# A nanobody against a pectinesterase inhibitor domain

The starting design is a 116-residue nanobody modelled against a mostly helical face of its target, a pectinesterase inhibitor domain-containing protein from Brassicaceae.

Target sequence: MNNFMKFFAMFLFIQTQLALSQQNLIQQLCQKNRYEPLCVSTLNLDPRSKTSDLQGLASISIDATTKKTNETLTYLANCLDRTGGDRAAFEEYGTCVDQDYGASIDRYLPGALANLKAKKYSAAIANLQDVMDATGDCENQFAGSCPLPVSQRNKAVHDIADMTTDIIKTFV

Starting nanobody: EVQLVESGGGLVQPGRSLTLSCAASGFTLSRRGLGWYRQAPGKQRELVAAIASGSTYYADSVKGRFTISRDNAKNSIYLQMNSLRPEDTALYYCAAKDSSGVRLYWGQGTQVTVSS

Structure prediction before any mutation:
Amino acid sequence: MNNFMKFFAMFLFIQTQLALSQQNLIQQLCQKNRYEPLCVSTLNLDPRSKTSDLQGLASISIDATTKKTNETLTYLANCLDRTGGDRAAFEEYGTCVDQDYGASIDRYLPGALANLKAKKYSAAIANLQDVMDATGDCENQFAGSCPLPVSQRNKAVHDIADMTTDIIKTFV
Amino acid sequence: EVQLVESGGGLVQPGRSLTLSCAASGFTLSRRGLGWYRQAPGKQRELVAAIASGSTYYADSVKGRFTISRDNAKNSIYLQMNSLRPEDTALYYCAAKDSSGVRLYWGQGTQVTVSS
Repeated sequence: MNNFMKFFAMFLFIQTQLALSQQNLIQQLCQKNRYEPLCVSTLNLDPRSKTSDLQGLASISIDATTKKTNETLTYLANCLDRTGGDRAAFEEYGTCVDQDYGASIDRYLPGALANLKAKKYSAAIANLQDVMDATGDCENQFAGSCPLPVSQRNKAVHDIADMTTDIIKTFV
Repeated sequence: EVQLVESGGGLVQPGRSLTLSCAASGFTLSRRGLGWYRQAPGKQRELVAAIASGSTYYADSVKGRFTISRDNAKNSIYLQMNSLRPEDTALYYCAAKDSSGVRLYWGQGTQVTVSS
């Protein structure tokens, strides 16, 4: 076996040990999370998680929260377009779209990411709490008669934001 | 300080057009529930037109005649009023929802009088 083959074999062994260490990191992080299955699936879905430290994993979780929030915003905007001149429905969906989910996309989630990067962890958690509160406000626009698909999407955004707060809390 | 300032009202003959403008200062109008209301003497204030995201609402009495629009670069909203009628005579107010979506900020209003 020449020296090139020996270096190549050592390189493959080191890469395997680094990959196993990374899988253990994600498992240990998510075991502390109130949303363990969501934590594992969210982080494993993003290829950046294979080489990220804990702060990078938190950033990935904020990005995933932003994606889910955008998907729900798009859904609600389509509902708003279909209100057909119904004033009450227009106001209910309009508030969800512009105020609740609009604020989350324009301010809260960008703020959470910036505060995480600045290591202002309590502020980042407060931004994510604002996202969760916005899902509740959208739910409340319907005065207890929230359509099930809207309610399910509000819960999905709430839960991934809350899961993200548990990740960030490991730094405090 | 949050302010909404309406302009563009006046006295016009029936069948003519006006454009109302509402400029915001102290906050950004993008992604806000925005509306034009009107109040005729002795009547309650009524919603005439509203815009949220890219969707619009119009009262039945103004559909096809009035158009609301938003210009985020100018931090302004507009109401294009065509085919004006005497019953459109009112004080017209711009309104915007606050950051919570519960309260409305109001302008001082601009008078529109449609009379021959």

All structures and changes in binding here are predictions, not measurements. Numbering runs sequentially along each chain.

In CDR1, Arg31 lies against target Gly102 and forms a salt bridge with Asp106. In CDR2, Ala52 rests on target Phe90 and Gly94, Ser53 makes a backbone hydrogen bond to target Asp98, Ser55 meets target Leu80 and Asp81, and Tyr57 covers target Gly85, Arg87 and Phe90. Framework Leu47 also leans on Arg87, while Lys97 of CDR3 hydrogen-bonds to target Thr95. Each mutant is made from, and compared with, the best design so far.

## CDR1 and its CDR2 neighbours

R31E reverses the charge of the residue paired with target Asp106. The mutant is predicted to bind worse. It has no reliable pose, but a carboxylate would probably repel the aspartate that arginine attracts.

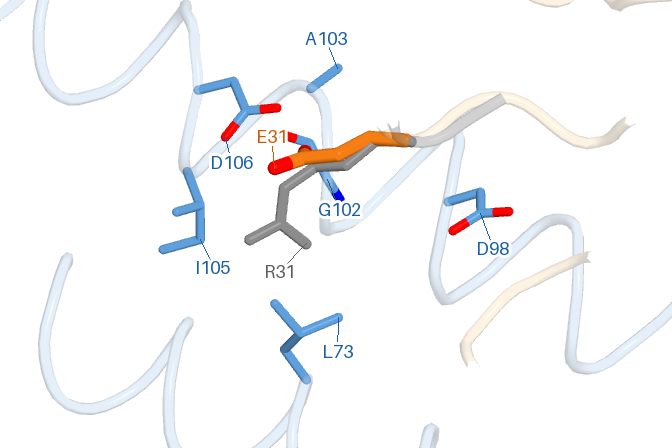
R31E overlaid on the earlier pose near target Gly102 and Asp106, with the old side chain gray, the new one orange and target residues blue. The close-ups each come from a single predicted structure, whose polar contacts are dashed; the description keeps to bonds found in a majority of the models.

R31K+A52K shortens the partner of target Asp106 and puts lysine where alanine touches target Phe90 and Gly94. Predicted affinity is lower. The placement is uncertain, and either a poorer salt bridge or a charge against the phenyl ring could be responsible.

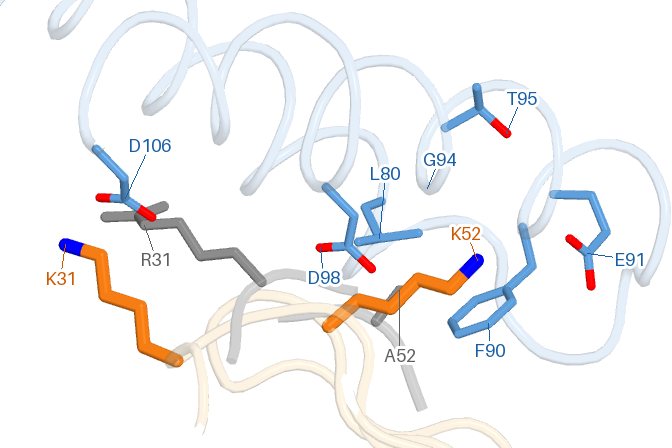
R31K+A52K with target Phe90, Gly94 and Asp106.

R32H+T56R changes two peripheral residues: Arg32 grazes target Asp98 and Gln99, and Thr56 grazes target Phe90. This mutant ranks lower. No dependable pose emerges, and such light contacts do not explain the loss.

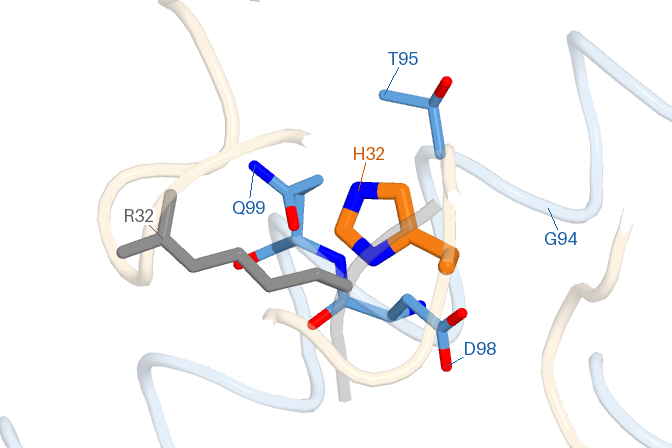
R32H overlaid on the earlier pose near target Asp98 and Gln99.

R32K+G33H alters adjacent residues that both brush target Asp98 and Gln99. Predicted binding is reduced. The positive charge survives, so lysine may be a poor stand-in for arginine, or histidine may crowd the loop; the model is too uncertain to say.

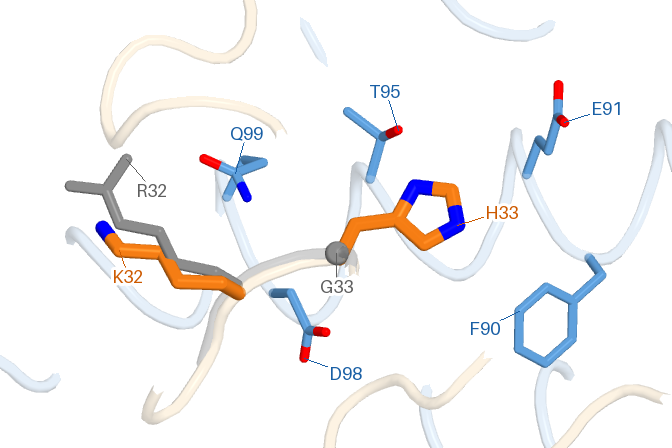
R32K+G33H beside target Thr95, Asp98 and Gln99.

R31K+R32S replaces both the arginine bridging to target Asp106 and the one near target Asp98. The result is a poorer predicted binder, with no settled pose. This acidic surface may prefer arginine's broad hydrogen-bonding head, though the two mutations cannot be separated.

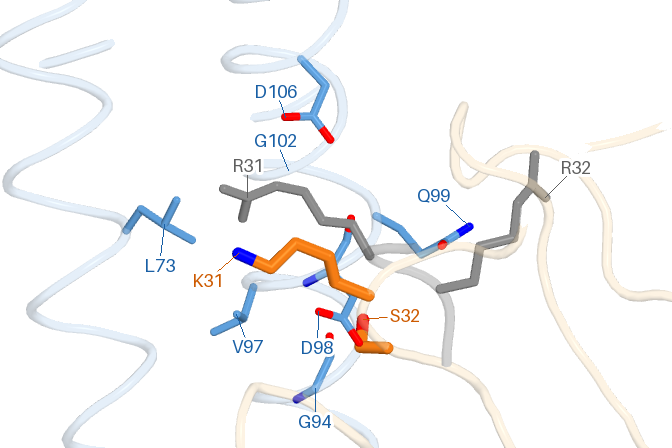
R31K+R32S overlaid on the earlier pose near target Asp98, Gln99 and Asp106.

## The helix from target Phe90 to Gln99

A52Y puts a phenol ring in place of the small side chain resting on target Phe90 and Gly94. The mutant is predicted to bind better and becomes the best design so far. Tyr52 keeps those contacts, extends to target Glu91 and Asp98, and hydrogen-bonds to Glu91. Glycine leaves a hollow on a helix surface, and filling the one at Gly94 plausibly outweighs the loss of binder Lys97's bond to target Thr95.

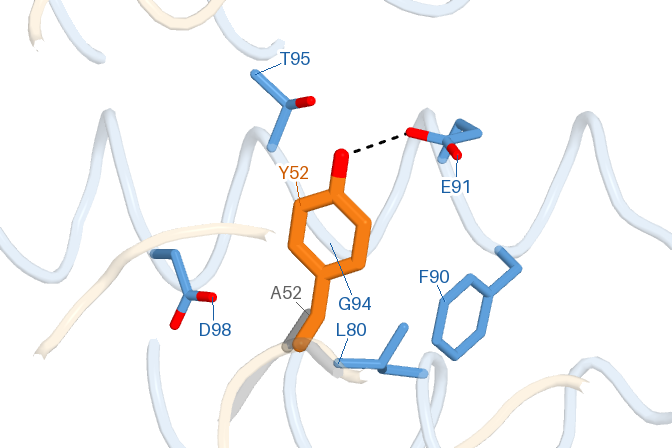
A52Y against target Phe90, Glu91, Gly94 and Asp98.

Y52F removes only the hydroxyl that bonds to target Glu91. Predicted affinity is far lower, and the pose becomes unreliable. The ring alone is apparently not enough; a polar tip may suit a site flanked by carboxylates.

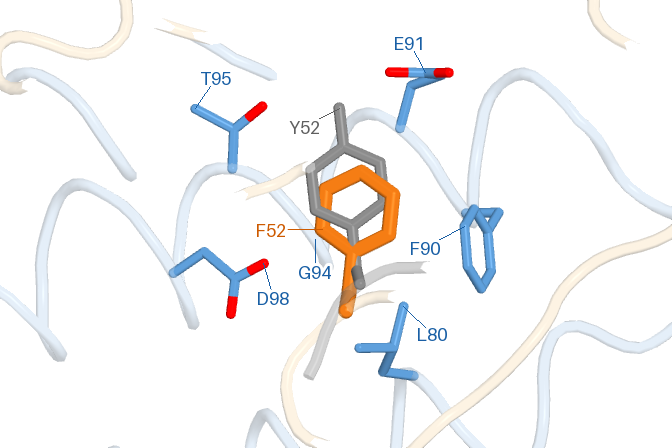
Y52F near target Phe90, Glu91 and Gly94.

L34G+Y52A strips Leu34, which has no consistent target contact, and takes the tyrosine off target Phe90, Glu91, Gly94 and Asp98. The mutant ranks far lower and cannot be placed with confidence. Losing the ring probably hurts, and glycine may also loosen the nanobody's fold.

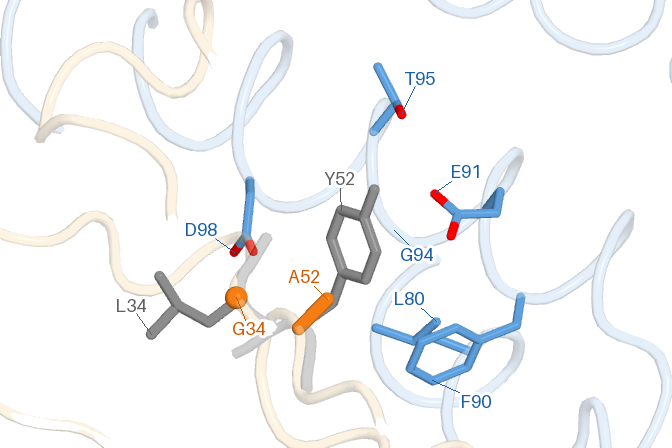
L34G+Y52A overlaid on the earlier pose near target Phe90, Glu91 and Gly94.

R32N puts a short, neutral amide where arginine just reaches target Asp98. Predicted binding is greatly reduced, with no clear pose. Direct contact cannot account for so much, but longer-range attraction to the acidic helix might.

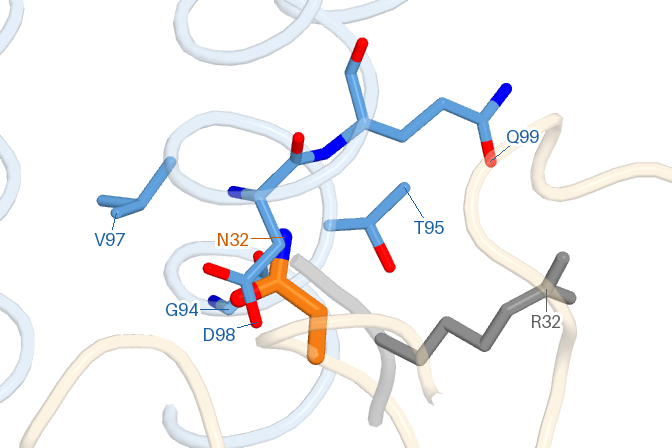
R32N overlaid on the earlier pose near target Asp98 and Gln99.

A50Y+Y52Q adds a ring at Ala50, which skims target Phe90, and swaps the ring over target Gly94 for glutamine. This is a much poorer predicted binder. Its geometry is unresolved, but glutamine may pack less well than tyrosine, or position 50 may lack room.

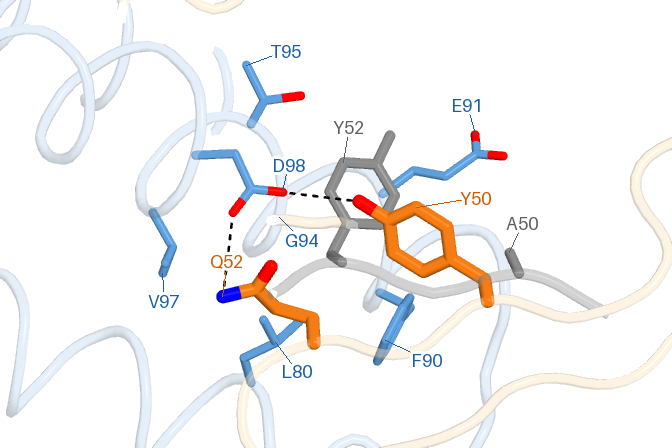
A50Y+Y52Q with target Phe90, Glu91 and Gly94.

## CDR3 and the central contacts

S99R+S100R lengthens two CDR3 serines: Ser99 has no stable contact, and Ser100 only brushes target Gln99. Predicted binding is improved, and both arginines are carried forward with Tyr52. Arg99 makes a backbone hydrogen bond to target Gln99, although it sits near the like charge of target Arg107. Arg100 lightly touches target Gln99 and Asp137. Added positive charge probably suits this largely acidic face, but the gain belongs to the pair.

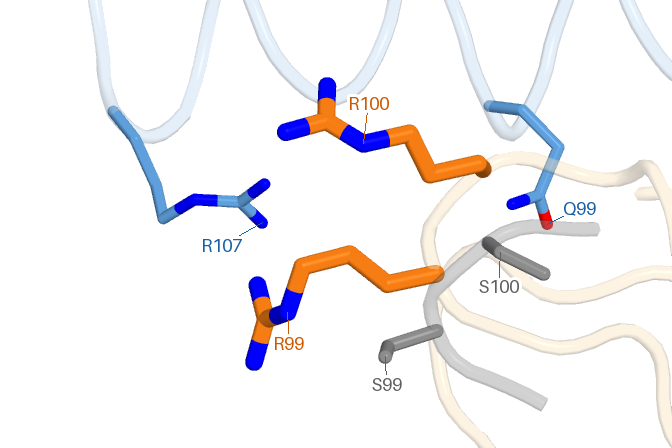
S99R+S100R near target Gln99 and Arg107.

Y52G deletes the side chain spanning target Phe90, Glu91, Gly94 and Asp98. The mutant is predicted to bind far worse. No trustworthy pose remains, presumably because glycine leaves the hollow on the helix empty.

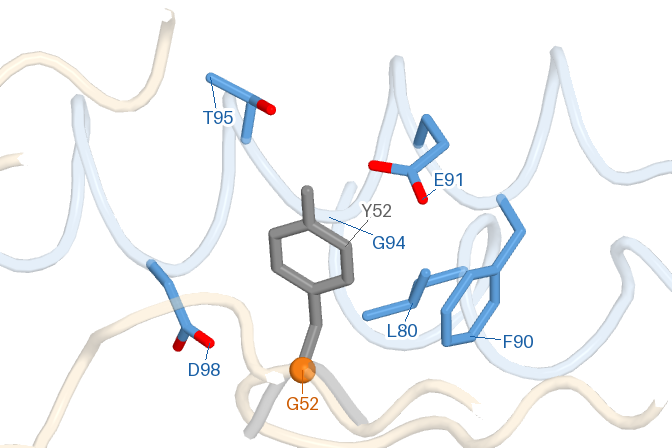
Y52G overlaid on the earlier pose near target Phe90, Glu91 and Gly94.

R31Y places an aromatic ring where arginine lies on target Gly102 and pairs with Asp106. Predicted affinity falls steeply. With no secure pose to inspect, the simplest inference is that tyrosine by itself does not repay the lost salt bridge.

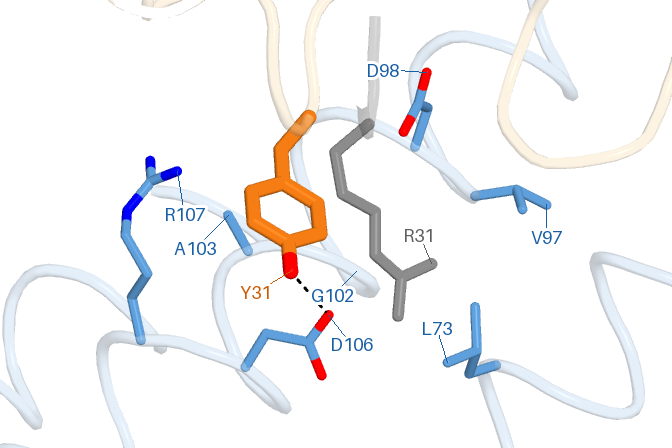
R31Y near target Gly102, Ala103, Asp106 and Arg107.

Y57D+G101N replaces the ring covering target Gly85, Arg87 and Phe90, along with a CDR3 glycine that grazes target Gln99. The mutant ranks far lower, and its placement is doubtful. Aspartate might attract Arg87 but offers little packing surface, while asparagine could restrict the loop.

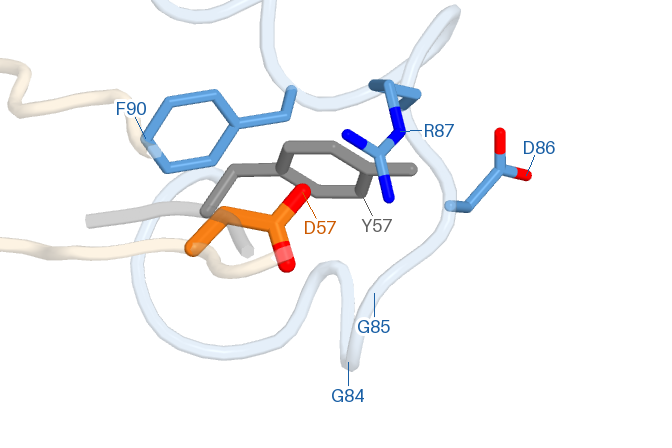
Y57D beside target Gly85, Arg87 and Phe90.

R100Y exchanges the arginine at the fringe of target Gln99 and Asp137 for a neutral ring. Predicted binding is sharply reduced. Tyr100 retains only a glancing contact with Gln99, which suggests that the arginine's value lies in its charge near Asp137.

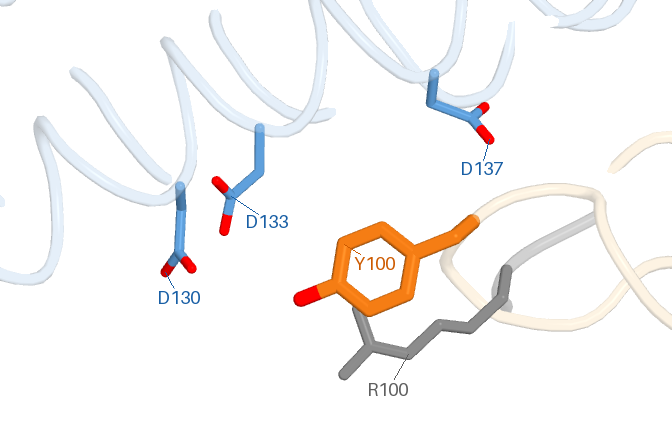
R100Y with target Asp130, Asp133 and Asp137.

## The flanks of the interface

R32S+Y57N shortens both the arginine skirting target Asp98 and Gln99 and the tyrosine on target Gly85, Arg87 and Phe90. Predicted affinity is much lower. There is no convincing pose, and lost charge, lost packing or both could be the cause.

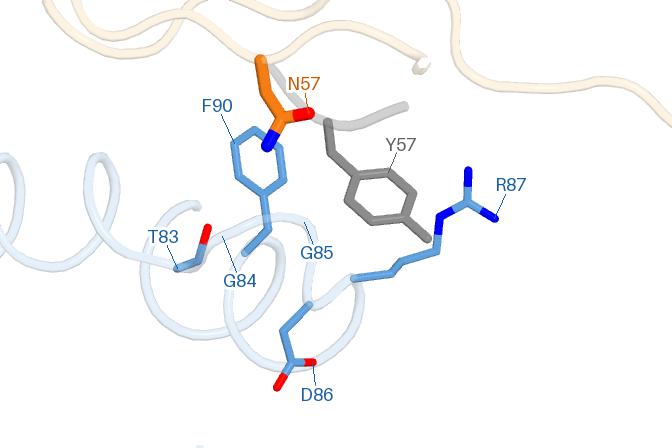
Y57N beside target Gly85, Arg87 and Phe90.

R31Y+K97Q changes Arg31, paired with target Asp106, and Lys97, which in the best design so far forms a salt bridge with target Glu91. The mutant is a far poorer predicted binder, with an uncertain pose. Glutamine evidently does not offset R31Y, though its own cost is unclear.

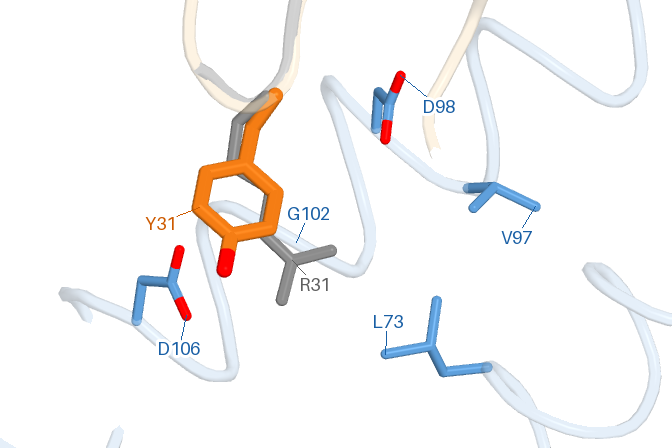
R31Y overlaid on the earlier pose near target Gly102 and Asp106.

R31Y+S55Y changes the same partner of target Asp106, together with the serine that touches target Leu80 and hydrogen-bonds to Asp81. Predicted affinity is higher, and both mutations are kept. Tyr31 lies along target Gly102, Ala103, Asp106 and Arg107, hydrogen-bonding to Asp106, while Tyr55 covers target Leu80, Asp81 and Phe90.

Elsewhere, binder Ser53 now presses against target Asp98, and Arg100 gains a salt bridge with target Asp137 and a backbone hydrogen bond to Gln141. Tyr52 loses its bond to target Glu91, so that bond seems dispensable here. Since R31Y alone ranks far lower in the same background, S55Y makes the difference, perhaps by anchoring a pose in which Tyr31 fits. S55Y is never tried alone, so whether Tyr31 then surpasses arginine is unknown.

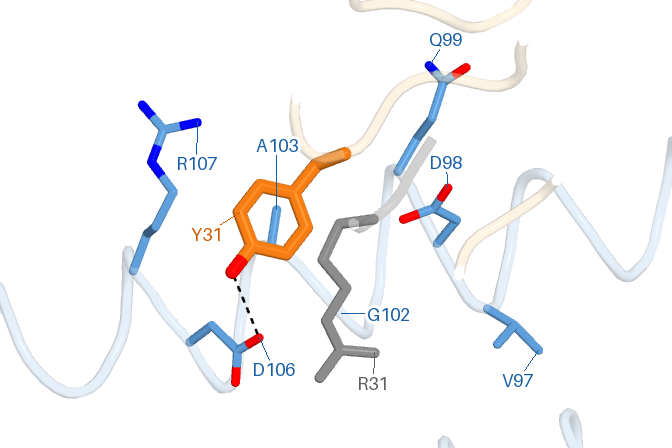
R31Y against target Gly102, Ala103, Asp106 and Arg107.

## The whole interface

The best design overall carries R31Y+A52Y+S55Y+S99R+S100R. It is predicted to bind far better than the start, with moderate confidence in the modelled interface.

Final nanobody: EVQLVESGGGLVQPGRSLTLSCAASGFTLSYRGLGWYRQAPGKQRELVAAIYSGYTYYADSVKGRFTISRDNAKNSIYLQMNSLRPEDTALYYCAAKDRRGVRLYWGQGTQVTVSS

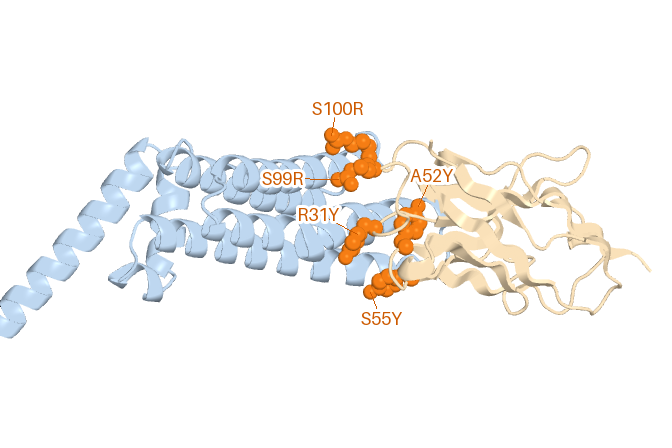
The final complex, with the target pale blue, the binder pale orange and side chains that differ from the start as orange spheres.

The predictions favor tyrosines at binder positions 52, 55 and 57, gathered around target Phe90. At 52, over target Gly94, they favor both ring and hydroxyl, since phenylalanine, alanine and glycine all rank lower. They also favor arginine near the target's acids, at 32 by Asp98 and at 100 by Asp137, even where direct contact looks slight. Arginine at 99 is supported only as part of a pair; in the final model it hydrogen-bonds to target Tyr108 and joins binder Gly33 and Asp98 in backbone hydrogen bonds to target Gln99.

At position 31, the predictions favor a partner for target Asp106: arginine, or tyrosine when Tyr55 accompanies it. They argue against an acid at 31, against neutralizing 32 or 100 and, on the evidence of double mutants only, against trading Tyr57 for a small polar side chain.